# Side chains at the interface of a minibinder for Regulator of microtubule dynamics protein 3

The surface this binder covers on Regulator of microtubule dynamics protein 3 is formed by two helical stretches and the loops leading into them. One offers a tryptophan, a leucine and a lysine, and the other a histidine flanked by glutamates. The 94-residue minibinder lies against them with its third and fourth helices.

Target sequence: CCFPPRYAVLCGQLAEHESIQRRIQSGFSFKEHVDKAIALQPENPMAHFLLGRWCYQVSHLSWLEKKTATALLESPLSATVEDALQSFLKAEELQPGFSKAGRVYISKCYRELGKNSEARWWMKLALELPDVTKEDLALQKDLEELEVILGD

Starting binder: SHPKLARLRELARKFEAGEGSDADLEEALDLAFQVIDEFESPGVAKREKAMLQKLFDALVEDGKTTSPAEKAANQTEFAMFLLKNAMLIIARNQ

Here is the predicted structure of the unmutated complex.
């Protein structure tokens, strides 16, 4: 953007409302595509990982984001941390170790559910895998925070 | 130069401090409506106020079955949204 700095900040703020709407619409479209991928290839670990990530994102929506989604879609978005965990675990069952990011998410889900022993176990399993993808690298801060909280 | 924005900011701070009331939230919504009416065309104003009203109604309804702490957190998020929305409306009309 070539606007002066003051206008660039204001443009970012003006996009916030539209950004929520776009994220919600994109997330719904994404979910439909993932559901179709699972229907066509139910043993595809990537599709189950993507479903897990979608569920995780939905489970962490703020009150405002959830109510905006309801108003736009005329139905509530609903997914829990448990839904996310189930999908991530399915991906691991189908192909153990295919995704370091997947194991980080599993650890995060267990931690959020108060299951610290399981969270520690999956954190250690995540640490055994190298960073391969951009998402693996992006989750390094999350993994470091898990190490502090869970001890190791 | 916008007394309604100054009042909205004051109300948002009150909610952040855990001191906001239902009446404070109603005042915040009314001020947000006034900012919309001042700066937006009638068609845009109608659509925007309808969306804010839907969110407010959902907040009131959810408040009947949520904990006091959860109700307070949701009210704070809405008050902050009203402030940010008013700021954006004023900024884009300068």
């Amino acid at each position: 953007c070539c606007f002066p700095p003051r206008y660039a900040v204001l443009c970012g703020q003006l996009a916030e409302h539209e950004s929520i709407q776009r994220r919600i619409q994109s997330g719904f479209s994404f979910k439909e595509h993932v559901d179709k991928a699972i229907a066509l290839q139910p043993e595809n670990p990537m599709a189950h990982f993507l479903l897990g990530r979608w569920c995780y994102q939905v489970s962490h929506l703020s009150w405002l984001e959830k109510k905006t989604a309801t108003a736009l879609l005329e139905s509530p978005l609903s997914a829990t941390v448990e839904d996310a965990l189930q999908s991530f675990l399915k991906a691991e069952e189908l192909q153990p170790g295919f995704s370091k990011a997947g194991r980080v998410y599993i650890s995060k889900c267990y931690r959020e559910l108060g299951k610290n022993s399981e969270a520690r176990w999956w954190m250690k399993l995540a640490l055994e895998l190298p960073d391969v993808t951009k998402e693996d690298l992006a989750l390094q801060k999350d993994l470091e925070e898990l190490e502090v909280i869970l001890g190791d | 130069s916008h007394p309604k924005l100054a009042r909205l900011r004051e109300l948002a701070r009150k909610f952040e401090a855990g001191e906001g009331s239902d009446a404070d939230l109603e005042e915040a919504l009314d001020l947000a409506f006034q900012v919309i009416d001042e700066f937006e065309s009638p068609g845009v104003a109608k659509r925007e106020k309808a969306m804010l009203q839907k969110l407010f109604d959902a907040l009131v309804e959810d408040g009947k079955t949520t904990s006091p702490a959860e109700k307070a957190a949701n009210q704070t998020e809405f008050a902050m949204f009203l402030l940010k929305n008013a700021m954006l409306i004023i900024a884009r009309n300068q």

All structures and mutation effects here come from computational prediction, and none is measured. Each design is made from, and compared with, the parent sequence, meaning the best variant so far. Mutations are always in the binder.

1. Asp62 to Trp with Leu88 to Gln likely disfavors complex formation strongly. In the parent, Asp62 on helix 3 hydrogen-bonds to target Trp63 and forms a salt bridge with target Lys67, while Leu88 on helix 4 rests against target Gln13 and Leu14. The variant cannot be placed reliably on the target. Losing the charge pair or the nonpolar contact could each hurt, but their shares cannot be separated.

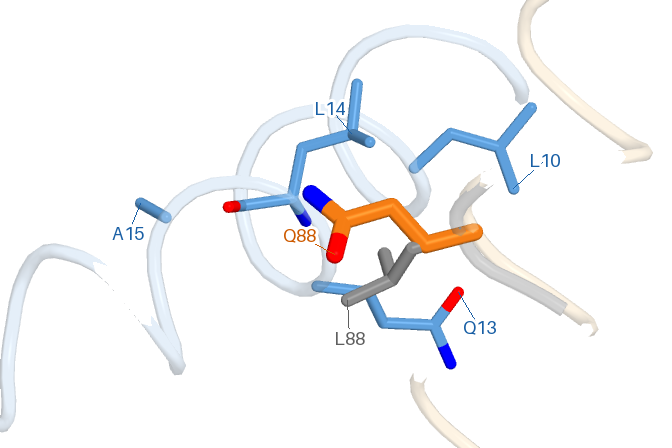
Leu88 to Gln overlaid on the parent's pose, with the old side chain in gray, the new one in orange, and target Leu10, Gln13, Leu14 and Ala15 in blue. Here and below, any dashes link polar atoms that lie close in one sampled model; only those that persist from model to model count as bonds in the text.

2. Glu77 to Trp with Lys84 to Gln is likely a large setback. Glu77, on helix 4, hydrogen-bonds to target Ser62 and to the backbone of target Leu64, and also lies against that leucine. Lys84, on the same helix, only grazes target Glu16. No dependable binding mode emerges for the variant. The richer contacts make position 77 the main suspect, though this pair alone cannot establish that.

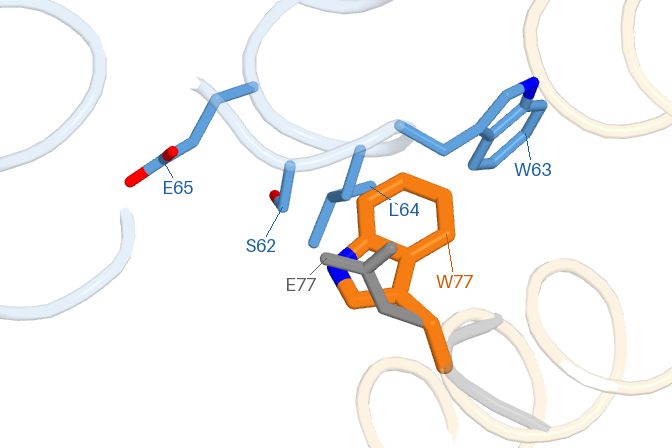
Glu77 to Trp overlaid on the parent's pose, beside target Ser62, Trp63, Leu64 and Glu65.

3. The predicted effect of Asn74 to Leu is that binding gets weaker. Asn74, on helix 4, sits against target Trp63, and with leucine there the binder's placement becomes uncertain. A nonpolar side chain might seem a natural partner for an indole ring, but the flat, polar amide may fit this spot better than a branched hydrocarbon.

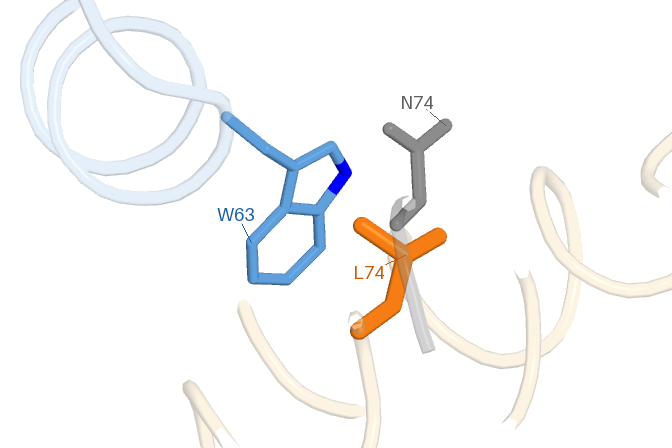
Asn74 to Leu next to target Trp63.

4. Against the parent sequence, Glu77 to Tyr is predicted to leave a much poorer binder. The complex is too uncertain to assign the tyrosine any contacts. Glutamate meets target Ser62 and the Leu64 backbone at the start of a helix, where exposed amide groups generally welcome a carboxylate. A bulky, neutral phenol probably cannot take over that role.

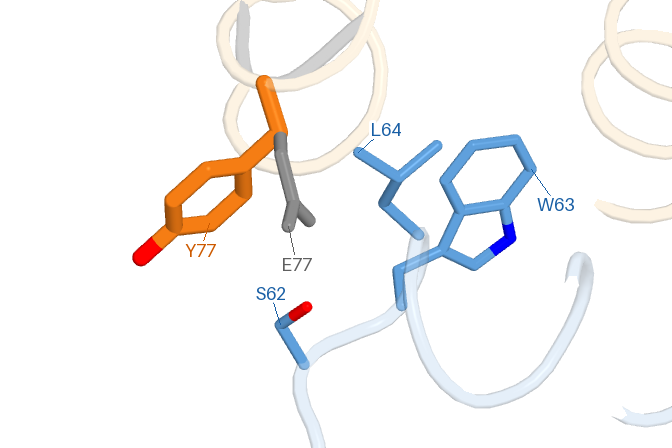
Glu77 to Tyr overlaid on the parent's pose, with target Ser62, Trp63 and Leu64.

5. Against the target, Glu77 to Asp is expected to make for a far worse binder. The charge is retained, yet no clear docking geometry remains. Aspartate is one methylene shorter, which suggests that the carboxylate needs glutamate's full reach to meet target Ser62 and the Leu64 backbone.

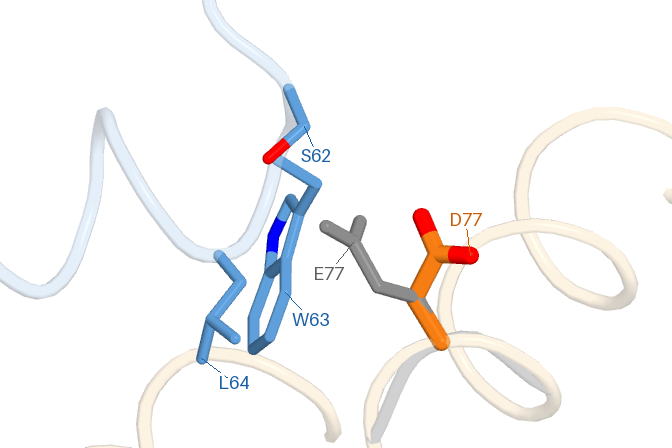
Glu77 to Asp superimposed on the parent's pose, near target Ser62, Trp63 and Leu64.

6. Glu77 to Leu likely disfavors complex formation by a wide margin. Leucine could in principle keep a nonpolar contact with target Leu64, but its side chain cannot make glutamate's hydrogen bonds, and the variant has no trustworthy placement. Hydrophobic contact alone seems insufficient here.

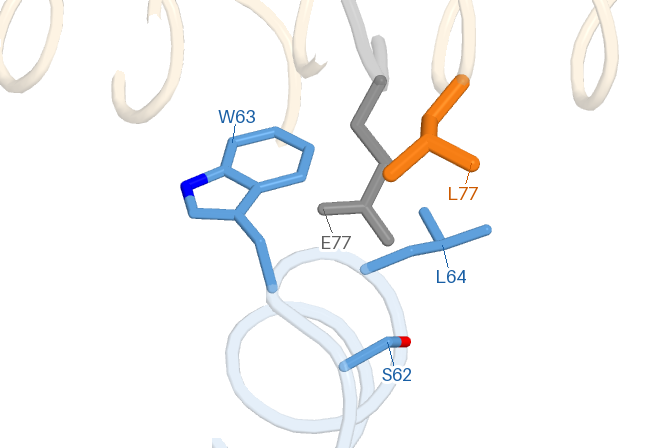
Glu77 to Leu beside target Ser62, Trp63 and Leu64.

7. Asn85 to Asp is likely an improvement. Asn85, on helix 4, has no consistent contact with the target. Aspartate nestles against target Glu16 and His17, hydrogen-bonding to the backbone of both and to the histidine side chain. Binder Leu88 also gains contact with target Ala15 and Glu16. This is the start of another target helix, and a carboxylate plausibly caps its free backbone amides better than a neutral side chain of similar size. Asp85 joins the parent sequence.

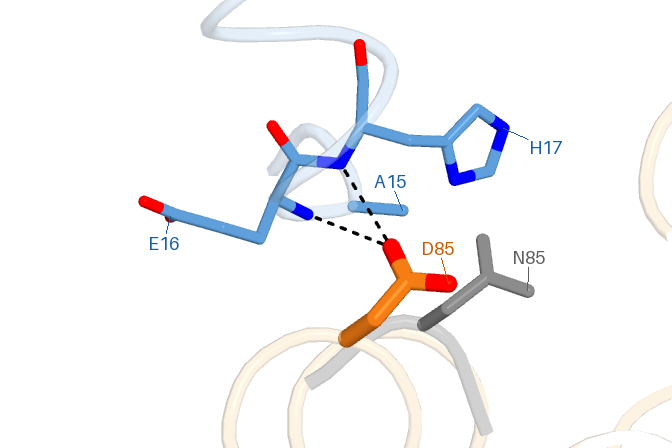
Asn85 to Asp with target Ala15, Glu16 and His17.

8. The predicted effect of Lys84 to Ser is that binding gets weaker. Both side chains touch target Glu16, so the contacts do not explain the difference. One possibility is that lysine's positive charge helps next to that glutamate and the binder's own Asp85.

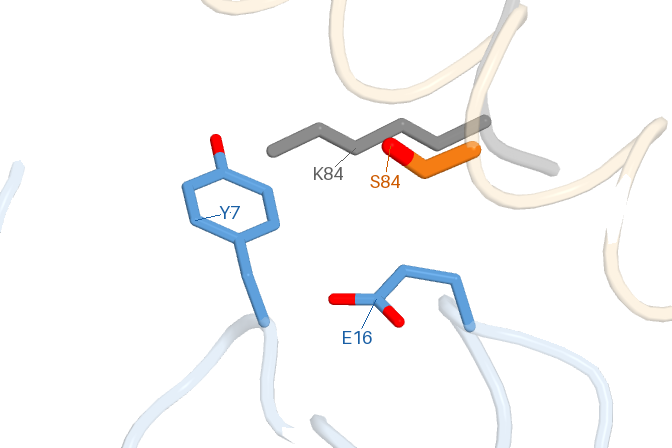
Lys84 to Ser with target Tyr7 and Glu16.

9. Compared with the parent sequence, Asp85 to Asn with Leu88 to Ala is predicted to give a poorer binder. Asparagine loses the aspartate's hydrogen bonds and only brushes target Ala15, Glu16 and His17. Alanine holds none of leucine's contacts with target Leu14, Ala15 and Glu16. Elsewhere, binder Phe81 parts from target Ile20, binder Lys84 from target Glu16, and binder Arg92 loses its salt bridge to target Glu18. Design 7 suggests that the reversion is costly by itself, so the alanine's share is unclear.

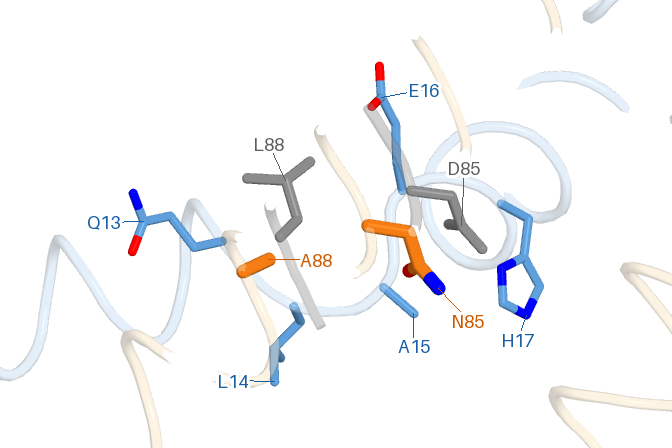
Asp85 to Asn and Leu88 to Ala along target Gln13 through His17.

10. Against the target, Glu48 to Met with Asp85 to Asn makes for a much worse predicted binder. In the parent, Glu48 on helix 3 touches target His17 but lies near the like charge of target Glu18. In the variant the binder shifts: Met48 and Asn85 both meet target Leu14, and Asn85 hydrogen-bonds to the backbone of target Ala15. Binder Met51 and Leu52 also gather on Leu14, with Met51 leaving target Ala71. Binder Leu55 moves from target Lys67 to Trp63, and binder Phe81 loses target Ile20. The new contacts apparently do not make up for the old arrangement, though the methionine's own effect is not isolated.

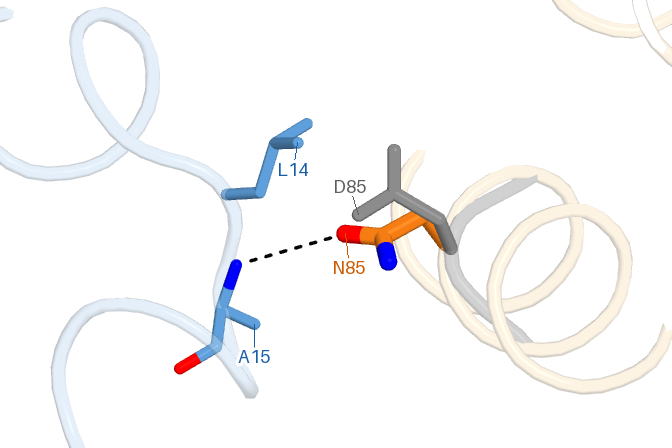
Asp85 to Asn near target Leu14 and Ala15, with the parent binder overlaid on the new pose.

11. Glu77 to Gln likely disfavors complex formation severely. Glutamine matches glutamate in length and can still hydrogen-bond, yet the binder has no well-defined position. Taken with the aspartate variant, this implies that the site at target Ser62 and Leu64 needs both charge and reach.

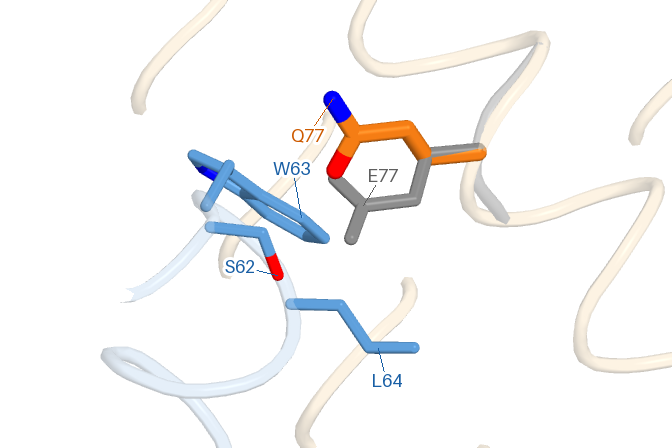
Glu77 to Gln overlaid on the parent's pose, with target Ser62, Trp63 and Leu64.

12. Asn74 to Trp is likely a major setback. The asparagine's contact with target Trp63 gives way to a complex too uncertain to interpret. A second indole may crowd this spot, although the leucine result suggests that shape or polarity matters as well as size.

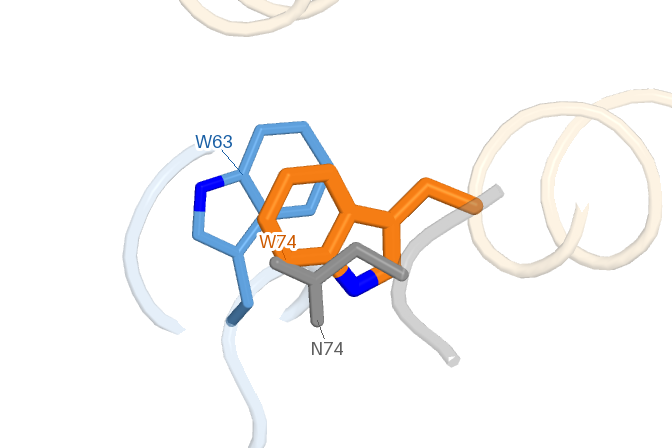
Asn74 to Trp next to target Trp63.

13. The expected effect of Leu25 to Val is that binding gets stronger. Position 25 is on helix 2, and neither residue makes a lasting contact with the target, so the interface offers no explanation. An indirect effect on how the binder's helices fit together is conceivable. Val25 is carried forward alongside Asp85.

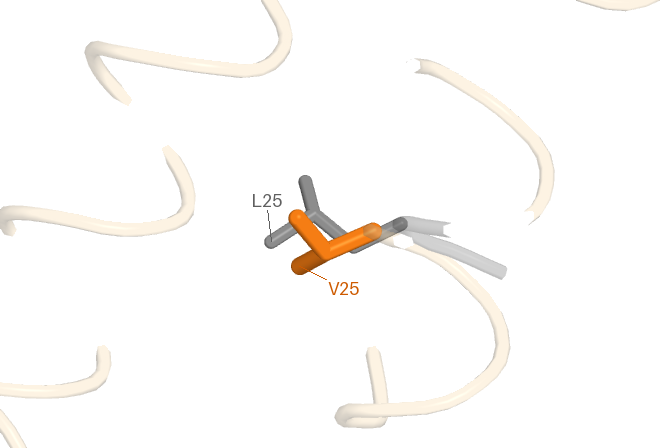
Leu25 to Val, with no target residue close enough to be drawn.

14. Against the parent sequence, Asn74 to Phe with Glu77 to Asp is predicted to leave a far poorer binder. In this parent, Asn74 touches target Trp63, and Glu77 hydrogen-bonds to target Ser62 and the backbone of Trp63 and Leu64. The variant yields no credible docked arrangement. Aspartate was already very damaging alone in design 5 and could account for this result, and phenylalanine evidently does not rescue it.

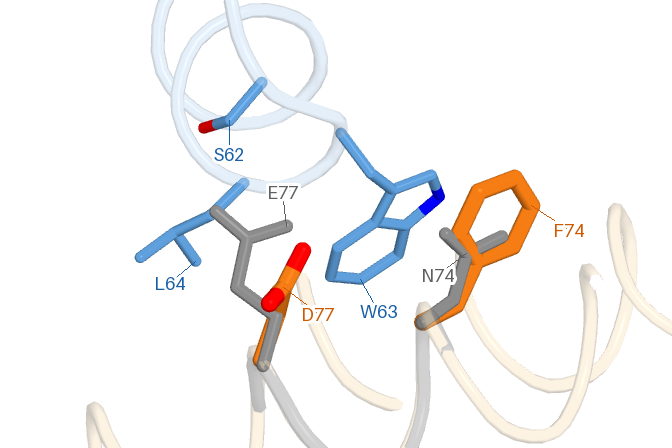
Asn74 to Phe and Glu77 to Asp overlaid on the parent's pose, with target Ser62, Trp63 and Leu64.

15. Against the target, Glu48 to Asp with Met51 to Tyr is expected to make for a better binder. Asp48 keeps the contact with target His17, adds a hydrogen bond to it, and no longer sits close to target Glu18. Where Met51 reaches only target Ala71, Tyr51 spreads across target His17, Gln21, Thr68 and Ala71 and hydrogen-bonds to Thr68. Reduced repulsion and a ring bridging both target helices are both plausible gains, but neither mutation is tested alone. Both are kept.

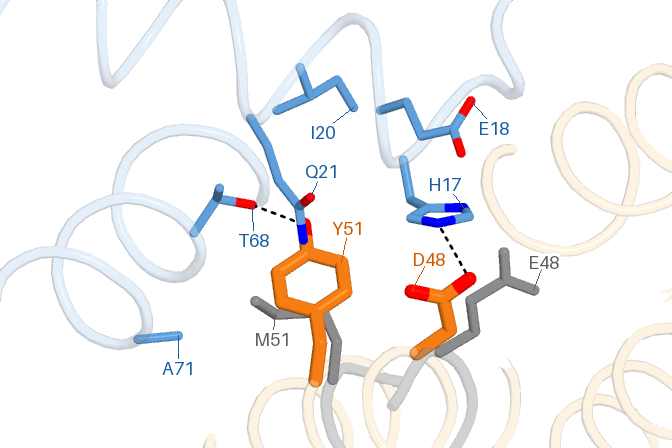
Glu48 to Asp and Met51 to Tyr among target His17, Glu18, Ile20, Gln21, Thr68 and Ala71.

Design 15 ranks best overall. It differs from the start by Leu25 to Val, Glu48 to Asp, Met51 to Tyr and Asn85 to Asp, and is predicted to bind far better, with a confidently modelled interface.

Final binder: SHPKLARLRELARKFEAGEGSDADVEEALDLAFQVIDEFESPGVAKRDKAYLQKLFDALVEDGKTTSPAEKAANQTEFAMFLLKDAMLIIARNQ

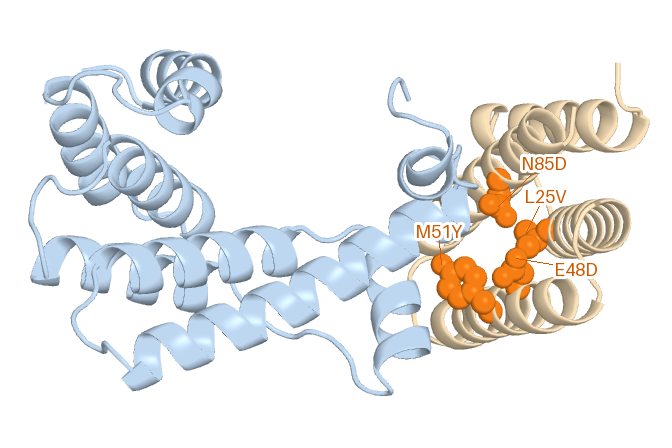
The whole final complex, with the target in pale blue, the binder in pale orange and the side chains that differ from the start as orange spheres.

For this target, the predictions most clearly favor a binder carboxylate at the start of each of the two target helices. Position 77 calls for glutamate, facing target Ser62 and Leu64: shorter, neutral, aliphatic and aromatic replacements all fare far worse. Position 85 favors aspartate over asparagine, facing target Glu16 and His17. On helix 3, the favored pairing is a short acid at 48, bonding to target His17, and a tyrosine at 51, reaching from that histidine to target Thr68 and Ala71.

Around these, the best model surrounds target Trp63 with binder Leu59, Asp62, Asn74 and Phe78, and meets target Lys67 with binder Leu55, Ala58 and the charge of Asp62. Binder Phe81 spans target His17, Ile20 and Leu64, binder Leu88 and Ile89 cover target Ala15, and binder Lys84 and Arg92 pair with target Glu16 and Glu18, respectively. Most of these supporting roles rest on modelled contacts alone. Away from the interface, valine is favored over leucine at 25. The predictions argue against replacing Glu77, neutralizing Asp85, trimming Lys84 to serine, or putting leucine or a large aromatic at 74 just because a target tryptophan is nearby.